# Mutating an antibody Fv against a neurobeachin homolog

The target was the BEACH-type PH domain of a putative neurobeachin homolog from Caenorhabditis briggsae.

Target sequence: PSSQSACFSTAAKLIVPGVVVPGTLSVTASDLFFDANESDPNYKKQCAQVLRYCEALHARWNLQEIRAIFLRRYLLQNTALEMFLASRTAIMFAFDSEDTVRKVVYQLP

Starting Fv, numbered sequentially along each chain: VH: QVQLVQSGAEVKKPGASVKVSCKAFGYDITGYSIHWVRQAPGQGLEWVGWISRGNDETNYAQKFQGRVTMTRDTSISTAYMELSRLRSDDTAVYYCARANRHSYSFDIWGQGTMVTVSS VL: DIQMTQSPSSVSASVGDRVTIACRASESGSSWLNWYQQRPGKAPQLLIYAAAIRRSGVPSRFSGSGSGTDFTLTINSLQPEDFATYYCQQQSSSGATFGGGTKLEIK

In silico complex, binder last:
């Protein structure tokens, strides 16, 4: 069977200065996608002006751009990943559990 | 709730113009491009054009060049499409849609506006 | 400019069947390929983006695959609500292009 576009998706929070954005992180064979969940009550309560400046609300990164991945603490739990990109920027995601973090790391190079 | 709400149905004579509005609710329209797509009765989807986020640059499908103008008024969260010199083959449902920034997929659609052009 | 060819133009199938819809681009676009479902009398709705990512809330019986110029949408175990028209779409520097559509009808 041709299962050529395997895709792993999980709930995630995008952690950026001034805002925590609930959404879905999806990992394909070549790319990482994040989509904010605009229906989520925790999204709706964020300041619209701060959200306006968050370019990562709907974003794509090629997996080859990821240079390093670090486990991080979020709210005192080891449930976050910080990813350093070839562009010398970083993105940080928090997840529901350490088990979810391990599943995400397994999908990444 | 994130949605796009369009103005009501229009009946026009050949040679007239129509201006369809598309009001955004639940998100900041300056962060996303708006596309316009039409569908003649019983036919497929046909892209008309877009107005880009940020700078309001427009791009129109070749067959509509010179007849269509897309604008928006961010103070009232509304995009507009005006089509002039209407012909009977412009009869269609006109949709506005928000384009997602990462895939250029149309993740939110308006309900559609029927424009009927009849002699 | 990109031309998108969908096949078949229509399909007749029964509840529970498996259906595969193909979309071919005349050249690689500047963006990934997207799929939409349009039920009669309704606006299109985004089903799958980036060739394979299901939009939140889309049932797992829908799957997309492909790359470059050749893409497929597969619907496993058709349900009554799946009888609709399906469109592929891709963006290039000159704008968006839709395939001609595939009407999925009940047999």
């Amino acid at each position: 069977p041709s299962s050529q576009s395997a895709c792993f998706s999980t709930a995630a929070k995008l952690i950026v200065p001034g805002v925590v954005v609930p959404g879905t992180l999806s990992v394909t064979a070549s790319d990482l996608f994040f989509d904010a969940n605009e229906s989520d009550p925790n999204y709706k309560k964020q300041c619209a002006q701060v959200l306006r400046y968050c370019e990562a609300l709907h974003a794509r990164w090629n997996l080859q751009e990821i240079r390093a991945i670090f486990l991080r603490r979020y709210l005192l739990q080891n449930t976050a990943l910080e990813m350093f990109l070839a562009s010398r920027t970083a993105i940080m995601f928090a997840f529901d559990s350490e088990d979810t973090v391990r599943k995400v790391v397994y999908q990444l190079p | 709730q994130v949605q796009l709400v369009q103005s009501g149905a229009e009946v026009k004579k050949p040679g007239a113009s129509v201006k369809v509005s598309c009001k955004a609710f639940g998100y900041d329209i300056t962060g996303y491009s708006i596309h316009w797509v039409r569908q003649a009765p019983g036919q497929g989807l046909e892209w008309v054009g877009w107005i880009s986020r940020g700078n309001d640059e427009t791009n129109y499908a070749q067959k509509f060049q010179g007849r269509v103008t897309m604008t928006r008024d961010t103070s009232i969260s509304t995009a507009y499409m005006e089509l002039s010199r209407l012909r009977s083959d412009d009869t269609a449902v006109y949709y506005c849609a928000r384009a997602n920034r990462h895939s250029y997929s149309f993740d939110i659609w308006g309900q559609g506006t029927m424009v009927t052009v009849s002699s | 400019d990109i031309q998108m060819t969908q096949s078949p133009s229509s399909v007749s199938a029964s509840v529970g069947d498996r259906v595969t819809i193909a979309c071919r681009a005349s050249e690689s676009g500047s963006s990934w390929l997207n799929w939409y479902q349009q039920r009669p009398g309704k606006a299109p709705q985004l089903l799958i983006y980036a060739a394979a990512i299901r939009r939140s809330g889309v049932p797992s019986r829908f799957s997309g695959s492909g790359s470059g110029t050749d893409f497929t949408l597969t619907i496993n175990s058709l349900q009554p609500e799946d009888f609709a028209t399906y469109y592929c779409q891709q963006q290039s520097s000159s704008g968006a292009t839709f395939g001609g559509g595939t009407k999925l009808e009940i047999k």

All structures and binding outcomes here were predicted, not measured.

## Heavy-chain p.Asp28Glu + p.His102Lys + light-chain p.Ala50Ile

Predicted binding was sharply reduced from the start. Heavy-chain Asp28 had formed a salt bridge with target Arg52, while heavy-chain His102 and light-chain Ala50 both lay against target Phe33. The variant could not be placed reliably on the target, so the contacts did not reveal which mutation was responsible.

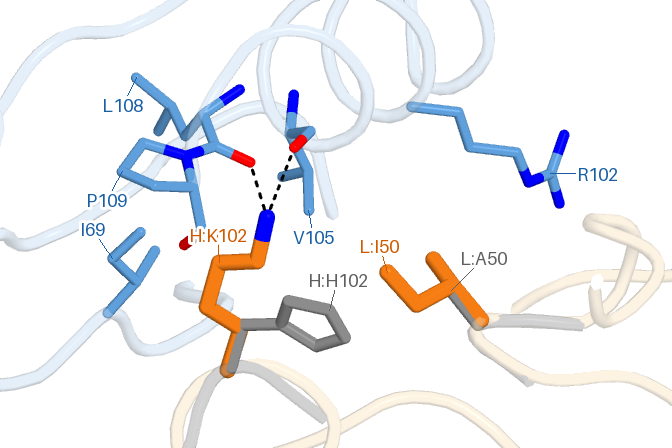
Heavy-chain p.His102Lys + light-chain p.Ala50Ile, with the old binder overlaid on the new pose: old side chains gray, new ones orange, and target Ile69, Arg102 and Val105 blue. Only one of the repeated predictions is pictured each time, with dashes for its possible hydrogen bonds; the text goes by what most predictions agree on, which may be fewer bonds.

## Heavy-chain p.Ile29Phe + p.His102Asn + light-chain p.Trp32Asp

This variant far outperformed the start in silico and became the working design. In heavy-chain CDR-H3, Asn102 kept histidine's hydrogen bond to target Asp35 and added bonds to the backbone of Phe34 and Ala59. Light-chain Trp32 had only grazed the target, whereas Asp32 formed a salt bridge with target Arg60, despite the nearby negative charge of target Asp31.

Heavy-chain position 29 made no lasting contact either way. The new polar pairings probably explained the gain, though none was tested alone.

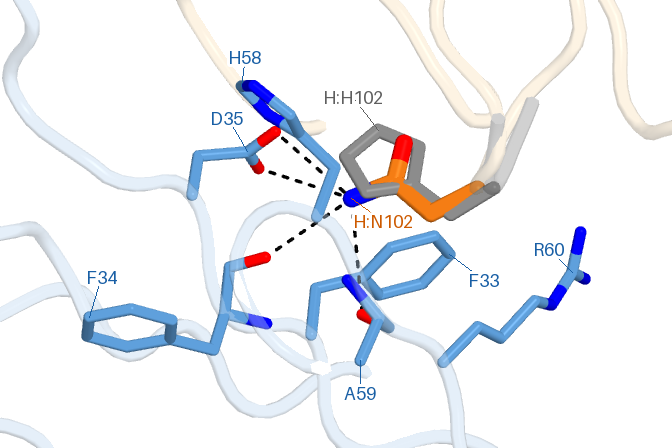
Heavy-chain p.His102Asn with target Phe33, Phe34, Asp35, His58, Ala59 and Arg60.

## Heavy-chain p.Gly31Ser

Predicted affinity decreased with p.Gly31Ser. This CDR-H1 glycine had made no stable contact, and serine merely brushed target Arg52. Elsewhere, heavy-chain Asn100 lost its hydrogen bond to target Asp35, but other contacts formed, leaving the cause unclear.

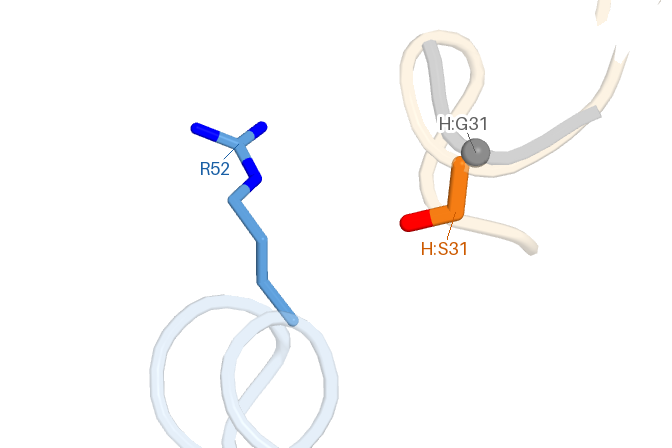
Heavy-chain p.Gly31Ser with target Arg52.

## Heavy-chain p.Arg53Pro + p.Arg101Lys

The pair left predicted binding essentially unchanged and was not kept. Proline removed the CDR-H2 salt bridge to target Glu55, while lysine, like the arginine before it, only skimmed target His58. That salt bridge appeared dispensable, although new hydrogen bonds to target Arg60 may have compensated.

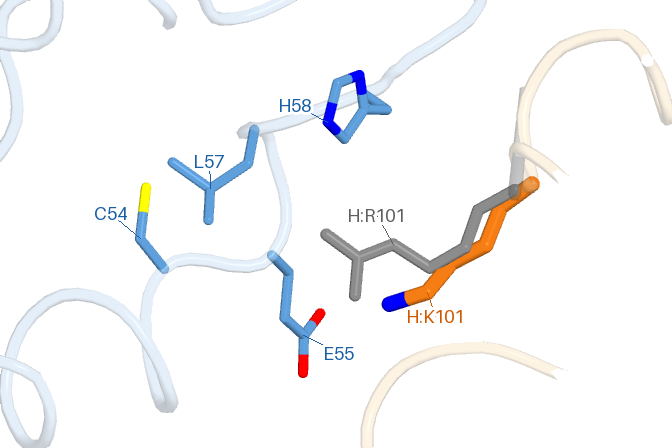
Heavy-chain p.Arg101Lys with target Cys54, Glu55, Leu57 and His58.

## Heavy-chain p.Asp28Gly + p.Tyr32Asn + p.Asn102His

Together, these mutations greatly reduced predicted binding. Glycine gave up the salt bridge to target Arg52, and histidine lost the bonds to the target backbone at Phe34 and Ala59. Heavy-chain Tyr32 had leaned on target His58 and hydrogen-bonded to it, but the shorter asparagine did neither. Several anchors went at once, so none could be blamed alone.

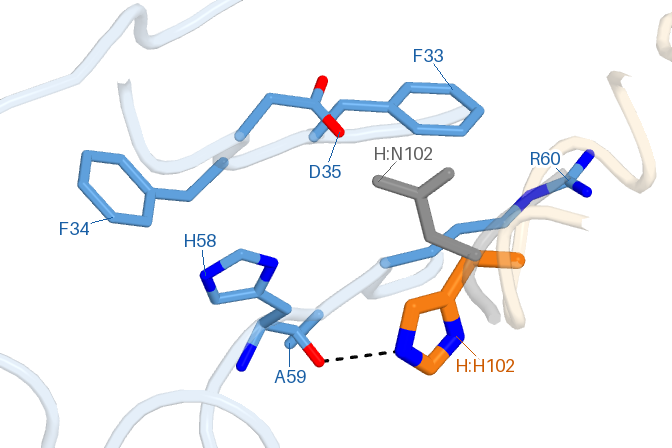
Heavy-chain p.Asn102His with target Phe34, His58, Ala59 and Arg60.

## Heavy-chain p.Asp28Asn + p.Asn100Ser + light-chain p.Tyr49Lys

The variant underperformed the working design in silico. Heavy-chain Asn28 still touched target Arg52 but lacked the charge for a salt bridge. Heavy-chain Ser100, presumably too short, lost asparagine's hydrogen bonds to target Asp35 and His58. Light-chain Lys49 replaced tyrosine's hydrogen bond to target Asp35 with a salt bridge, which apparently did not compensate.

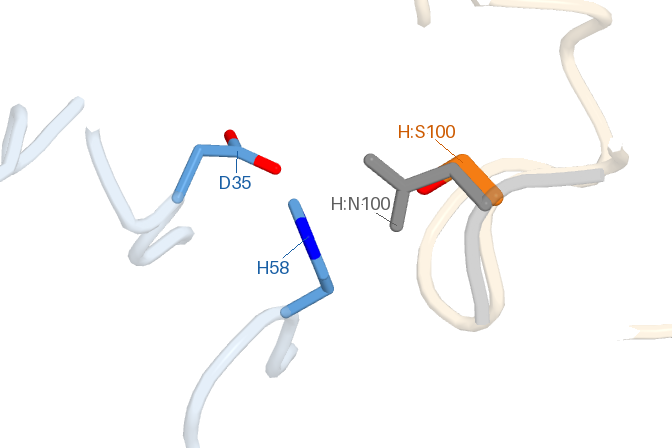
Heavy-chain p.Asn100Ser with target Asp35 and His58.

## Heavy-chain p.Asp28Phe + p.Arg53Pro

Predicted affinity increased, and both mutations entered the working design. Heavy-chain Phe28 traded the salt bridge with target Arg52 for broader packing against Ala48, Leu51 and Arg52, whose aliphatic surfaces can suit an aromatic ring. Proline again removed the bridge to target Glu55. Since it had earlier belonged to a neutral pair, phenylalanine seemed the likelier contributor, though it was not isolated.

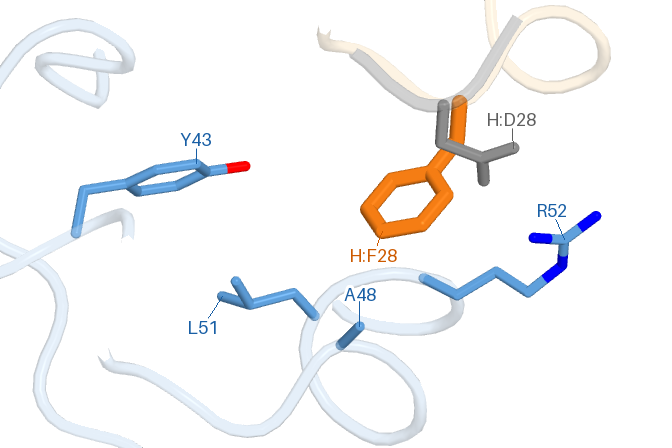
Heavy-chain p.Asp28Phe with target Tyr43, Ala48, Leu51 and Arg52.

## Heavy-chain p.Asn100Gln + p.Arg101Ile + p.Asn102Leu

With this CDR-H3 stretch rewritten, predicted affinity decreased steeply. The two asparagines had hydrogen-bonded to target Asp35, His58 and the Phe34 backbone, and without them no dependable binding mode emerged. Glutamine's extra length and leucine's nonpolar side chain may have disrupted that network.

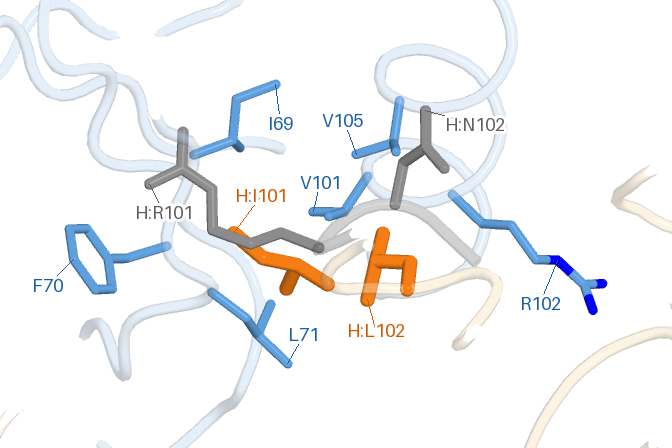
Heavy-chain p.Arg101Ile + p.Asn102Leu, with the old binder overlaid on the new pose, near target Ile69, Phe70 and Leu71.

## Heavy-chain p.Asn102Tyr + light-chain p.Ala52Val + p.Ile53Met

This combination underperformed by a wide margin in silico. Heavy-chain Asn102 had nestled among target Phe33, His58 and Ala59. Light-chain Ala52 had grazed target Cys7, and light-chain Ile53 had covered target Cys7, Ser26, Thr28 and Phe33. Tyrosine may have been too bulky, but the variant's placement was too uncertain to tell.

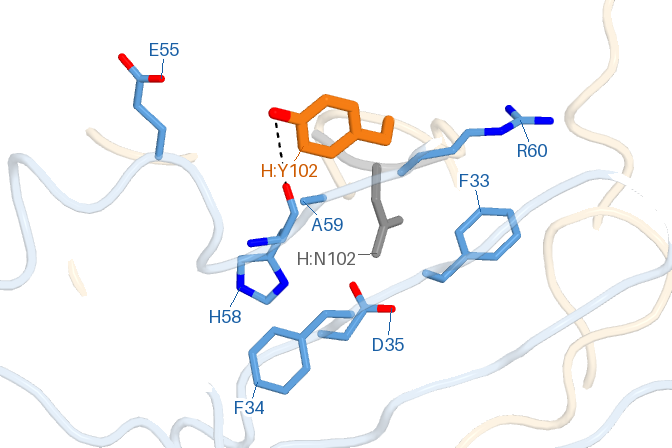
Heavy-chain p.Asn102Tyr with target Phe33, Phe34, His58 and Ala59.

## Heavy-chain p.Phe28Asp + p.Asp107Gln

Predicted binding was about the same, so the working design stood. Aspartate restored the salt bridge to target Arg52 at the expense of packing on Ala48 and Leu51. Heavy-chain position 107 went from no stable contact to brushing target His58. Either pairing at heavy-chain position 28 thus seemed workable, unless glutamine masked a difference.

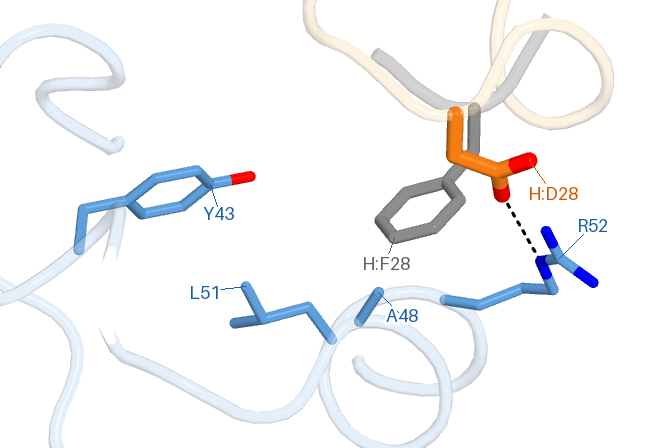
Heavy-chain p.Phe28Asp with target Tyr43, Ala48, Leu51 and Arg52.

## Heavy-chain p.Asn100His + p.Asn102His

The two histidines reduced predicted binding. Heavy-chain His100 still rested on target His58 but lost the hydrogen bonds to it and to Asp35. Heavy-chain His102 touched more target residues than asparagine had, yet missed the Phe34 backbone. Well-placed amides appeared to matter more here than broader contact.

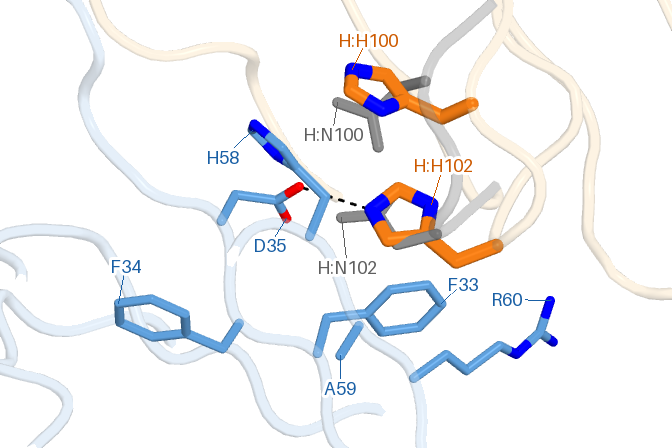
Heavy-chain p.Asn100His + p.Asn102His with target Phe34, Asp35, His58 and Arg60.

## Heavy-chain p.Gly31Ser, revisited

On the current working design, p.Gly31Ser left predicted binding roughly unchanged and was not adopted. Serine again added only a glancing contact with target Arg52 where glycine had none. The contacts did not clearly explain why the two backgrounds responded differently.

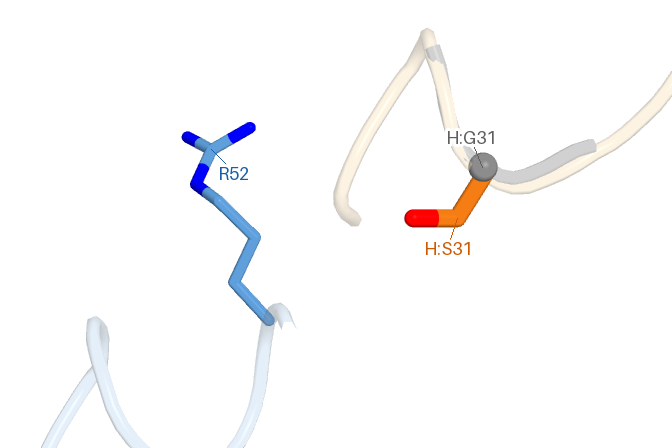
Heavy-chain p.Gly31Ser beside target Arg52.

## Heavy-chain p.Phe28Glu + p.Tyr32Ser + p.Arg101Asn

Predicted affinity decreased for this trio. Glutamate exchanged the ring's packing for a salt bridge with target Arg52, and asparagine shed arginine's faint contacts. Serine lost tyrosine's hold on target His58, and heavy-chain Asn100 let go of that histidine too. The same had happened in the variant carrying heavy-chain p.Tyr32Asn, suggesting that tyrosine helped organize this patch.

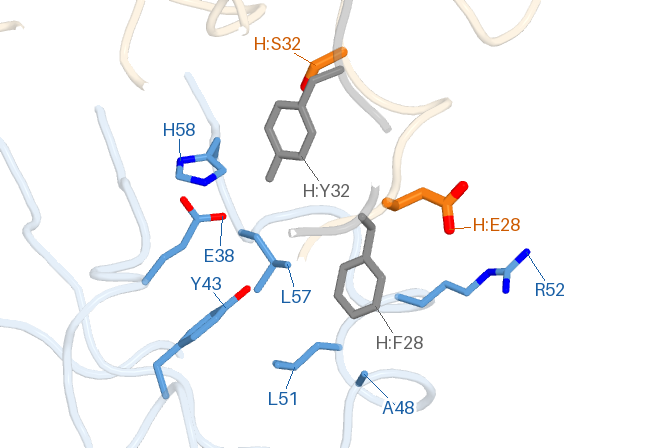
Heavy-chain p.Phe28Glu + p.Tyr32Ser with target Ala48, Leu51, Arg52 and His58.

## Light-chain p.Asp32Lys + p.Ile53Gln

The pair severely underperformed in silico, and no trustworthy complex emerged. Lysine reversed the charge that had paired with target Arg60, while glutamine made polar a side chain that had rested on target Cys7 and Phe33. Charge repulsion and lost hydrophobic packing were both plausible causes.

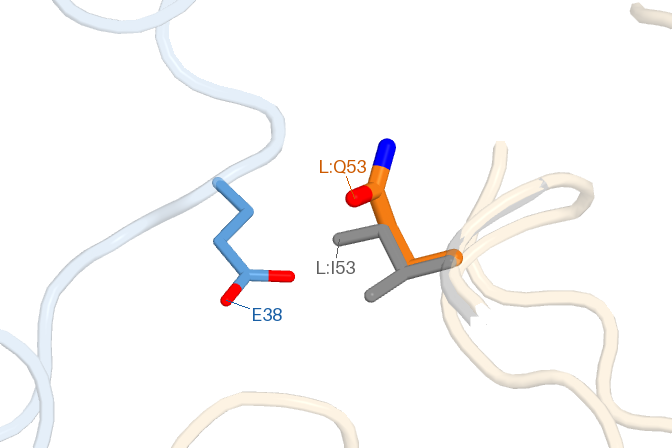
Light-chain p.Ile53Gln, with the old binder overlaid on the new pose, near target Glu38.

## Light-chain p.Ser93Arg

Predicted binding was essentially unchanged by p.Ser93Arg, and serine stayed. Neither side chain made lasting contact with the target from this CDR-L3 position, so the added charge presumably had no partner.

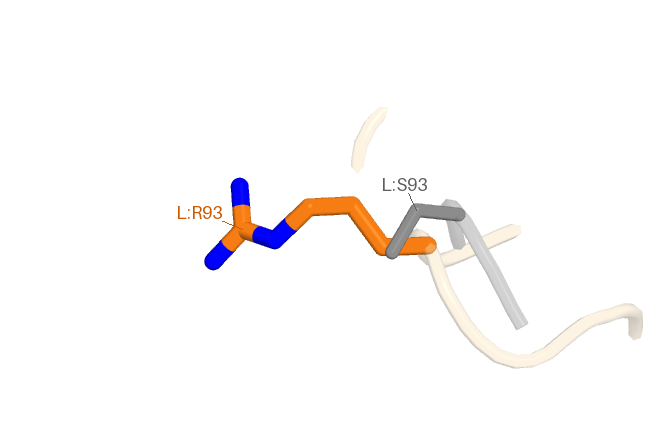
Light-chain p.Ser93Arg, with no target residue near enough to draw.

## Heavy-chain p.Asn100His + p.Arg101Tyr

A large decrease in predicted affinity followed these mutations. Histidine again failed to reproduce asparagine's hydrogen bonds to target Asp35 and His58, and tyrosine lost even arginine's light touch. Heavy-chain Phe28 also slipped off target Ala48 and Leu51, as in the double-histidine variant, hinting at a disturbance beyond CDR-H3.

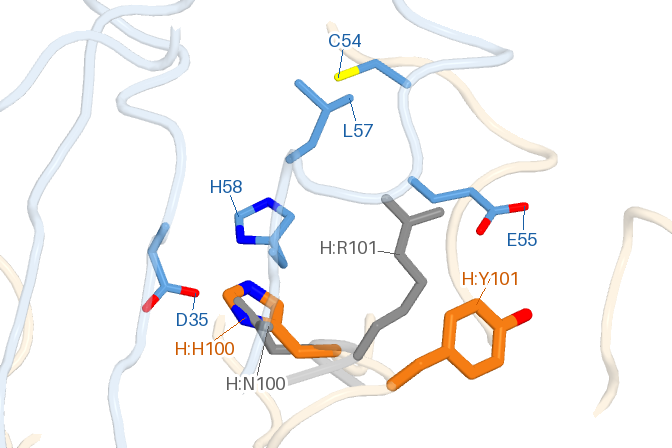
Heavy-chain p.Asn100His + p.Arg101Tyr with target Asp35, Glu55 and His58.

## Heavy-chain p.Phe28Thr + p.Arg101Lys + light-chain p.Asp32Glu

Here, predicted binding was reduced. Threonine touched only target Arg52, offering neither phenylalanine's reach nor aspartate's charge, and lysine remained peripheral. Light-chain Glu32 preserved the salt bridge with target Arg60 but sat near target Asp31. Lost packing or like-charge repulsion could each have contributed.

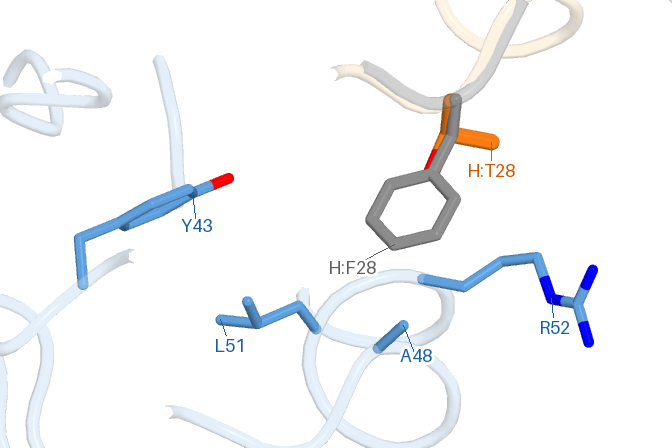
Heavy-chain p.Phe28Thr with target Tyr43, Ala48, Leu51 and Arg52.

## Light-chain p.Ala52Leu

The p.Ala52Leu variant outperformed the working design in silico and replaced it. Alanine at this CDR-L2 position had scarcely reached target Cys7, whereas leucine settled against both Cys7 and Thr28. The gain belonged to this one mutation, probably because the longer nonpolar side chain extended the packing beside light-chain Ile53.

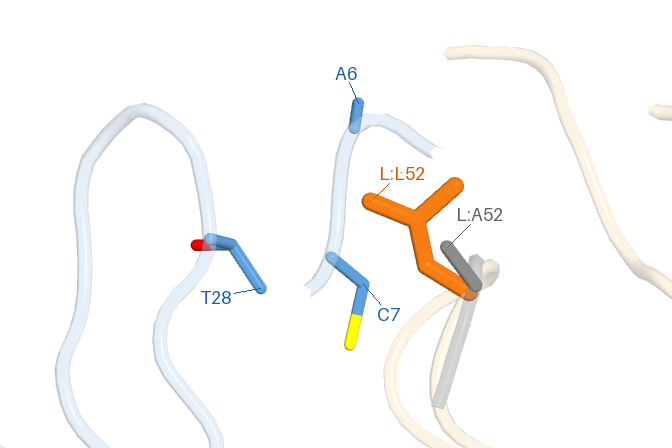
Light-chain p.Ala52Leu with target Ala6, Cys7 and Thr28.

## The final design and what the predictions favored

The best design carried heavy-chain p.Asp28Phe + p.Ile29Phe + p.Arg53Pro + p.His102Asn and light-chain p.Trp32Asp + p.Ala52Leu. It far outperformed the start in silico, with a confidently modelled interface.

Final sequence: VH: QVQLVQSGAEVKKPGASVKVSCKAFGYFFTGYSIHWVRQAPGQGLEWVGWISPGNDETNYAQKFQGRVTMTRDTSISTAYMELSRLRSDDTAVYYCARANRNSYSFDIWGQGTMVTVSS VL: DIQMTQSPSSVSASVGDRVTIACRASESGSSDLNWYQQRPGKAPQLLIYAALIRRSGVPSRFSGSGSGTDFTLTINSLQPEDFATYYCQQQSSSGATFGGGTKLEIK

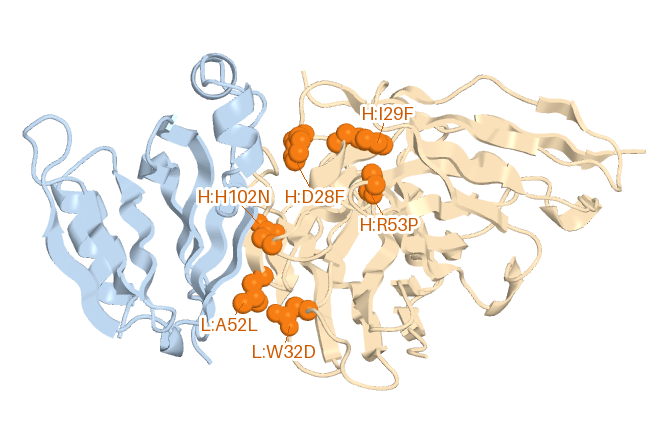
The final complex, with the target pale blue, the binder pale orange and side chains that differ from the start as orange spheres.

On the heavy chain, the predictions favored compact amides at the center: Asn100 for target Asp35 and His58, and Asn102 for the target's Phe34 backbone. Heavy-chain Tyr32 supplied an aromatic hydrogen-bonding partner for target His58, and heavy-chain Arg98, never varied, paired with target Glu38. Heavy-chain position 28 did best with phenylalanine or aspartate against target Arg52, the ring's only packing partner in the final model.

On the light chain, they favored Asp32 opposite target Arg60, and hydrophobic Leu52 and Ile53 over the target patch of Cys7, Ser26, Thr28 and Phe33.

The changes to avoid, all judged from combined mutations, were replacing either central asparagine, shrinking heavy-chain Tyr32, and making light-chain position 32 positive or position 53 polar.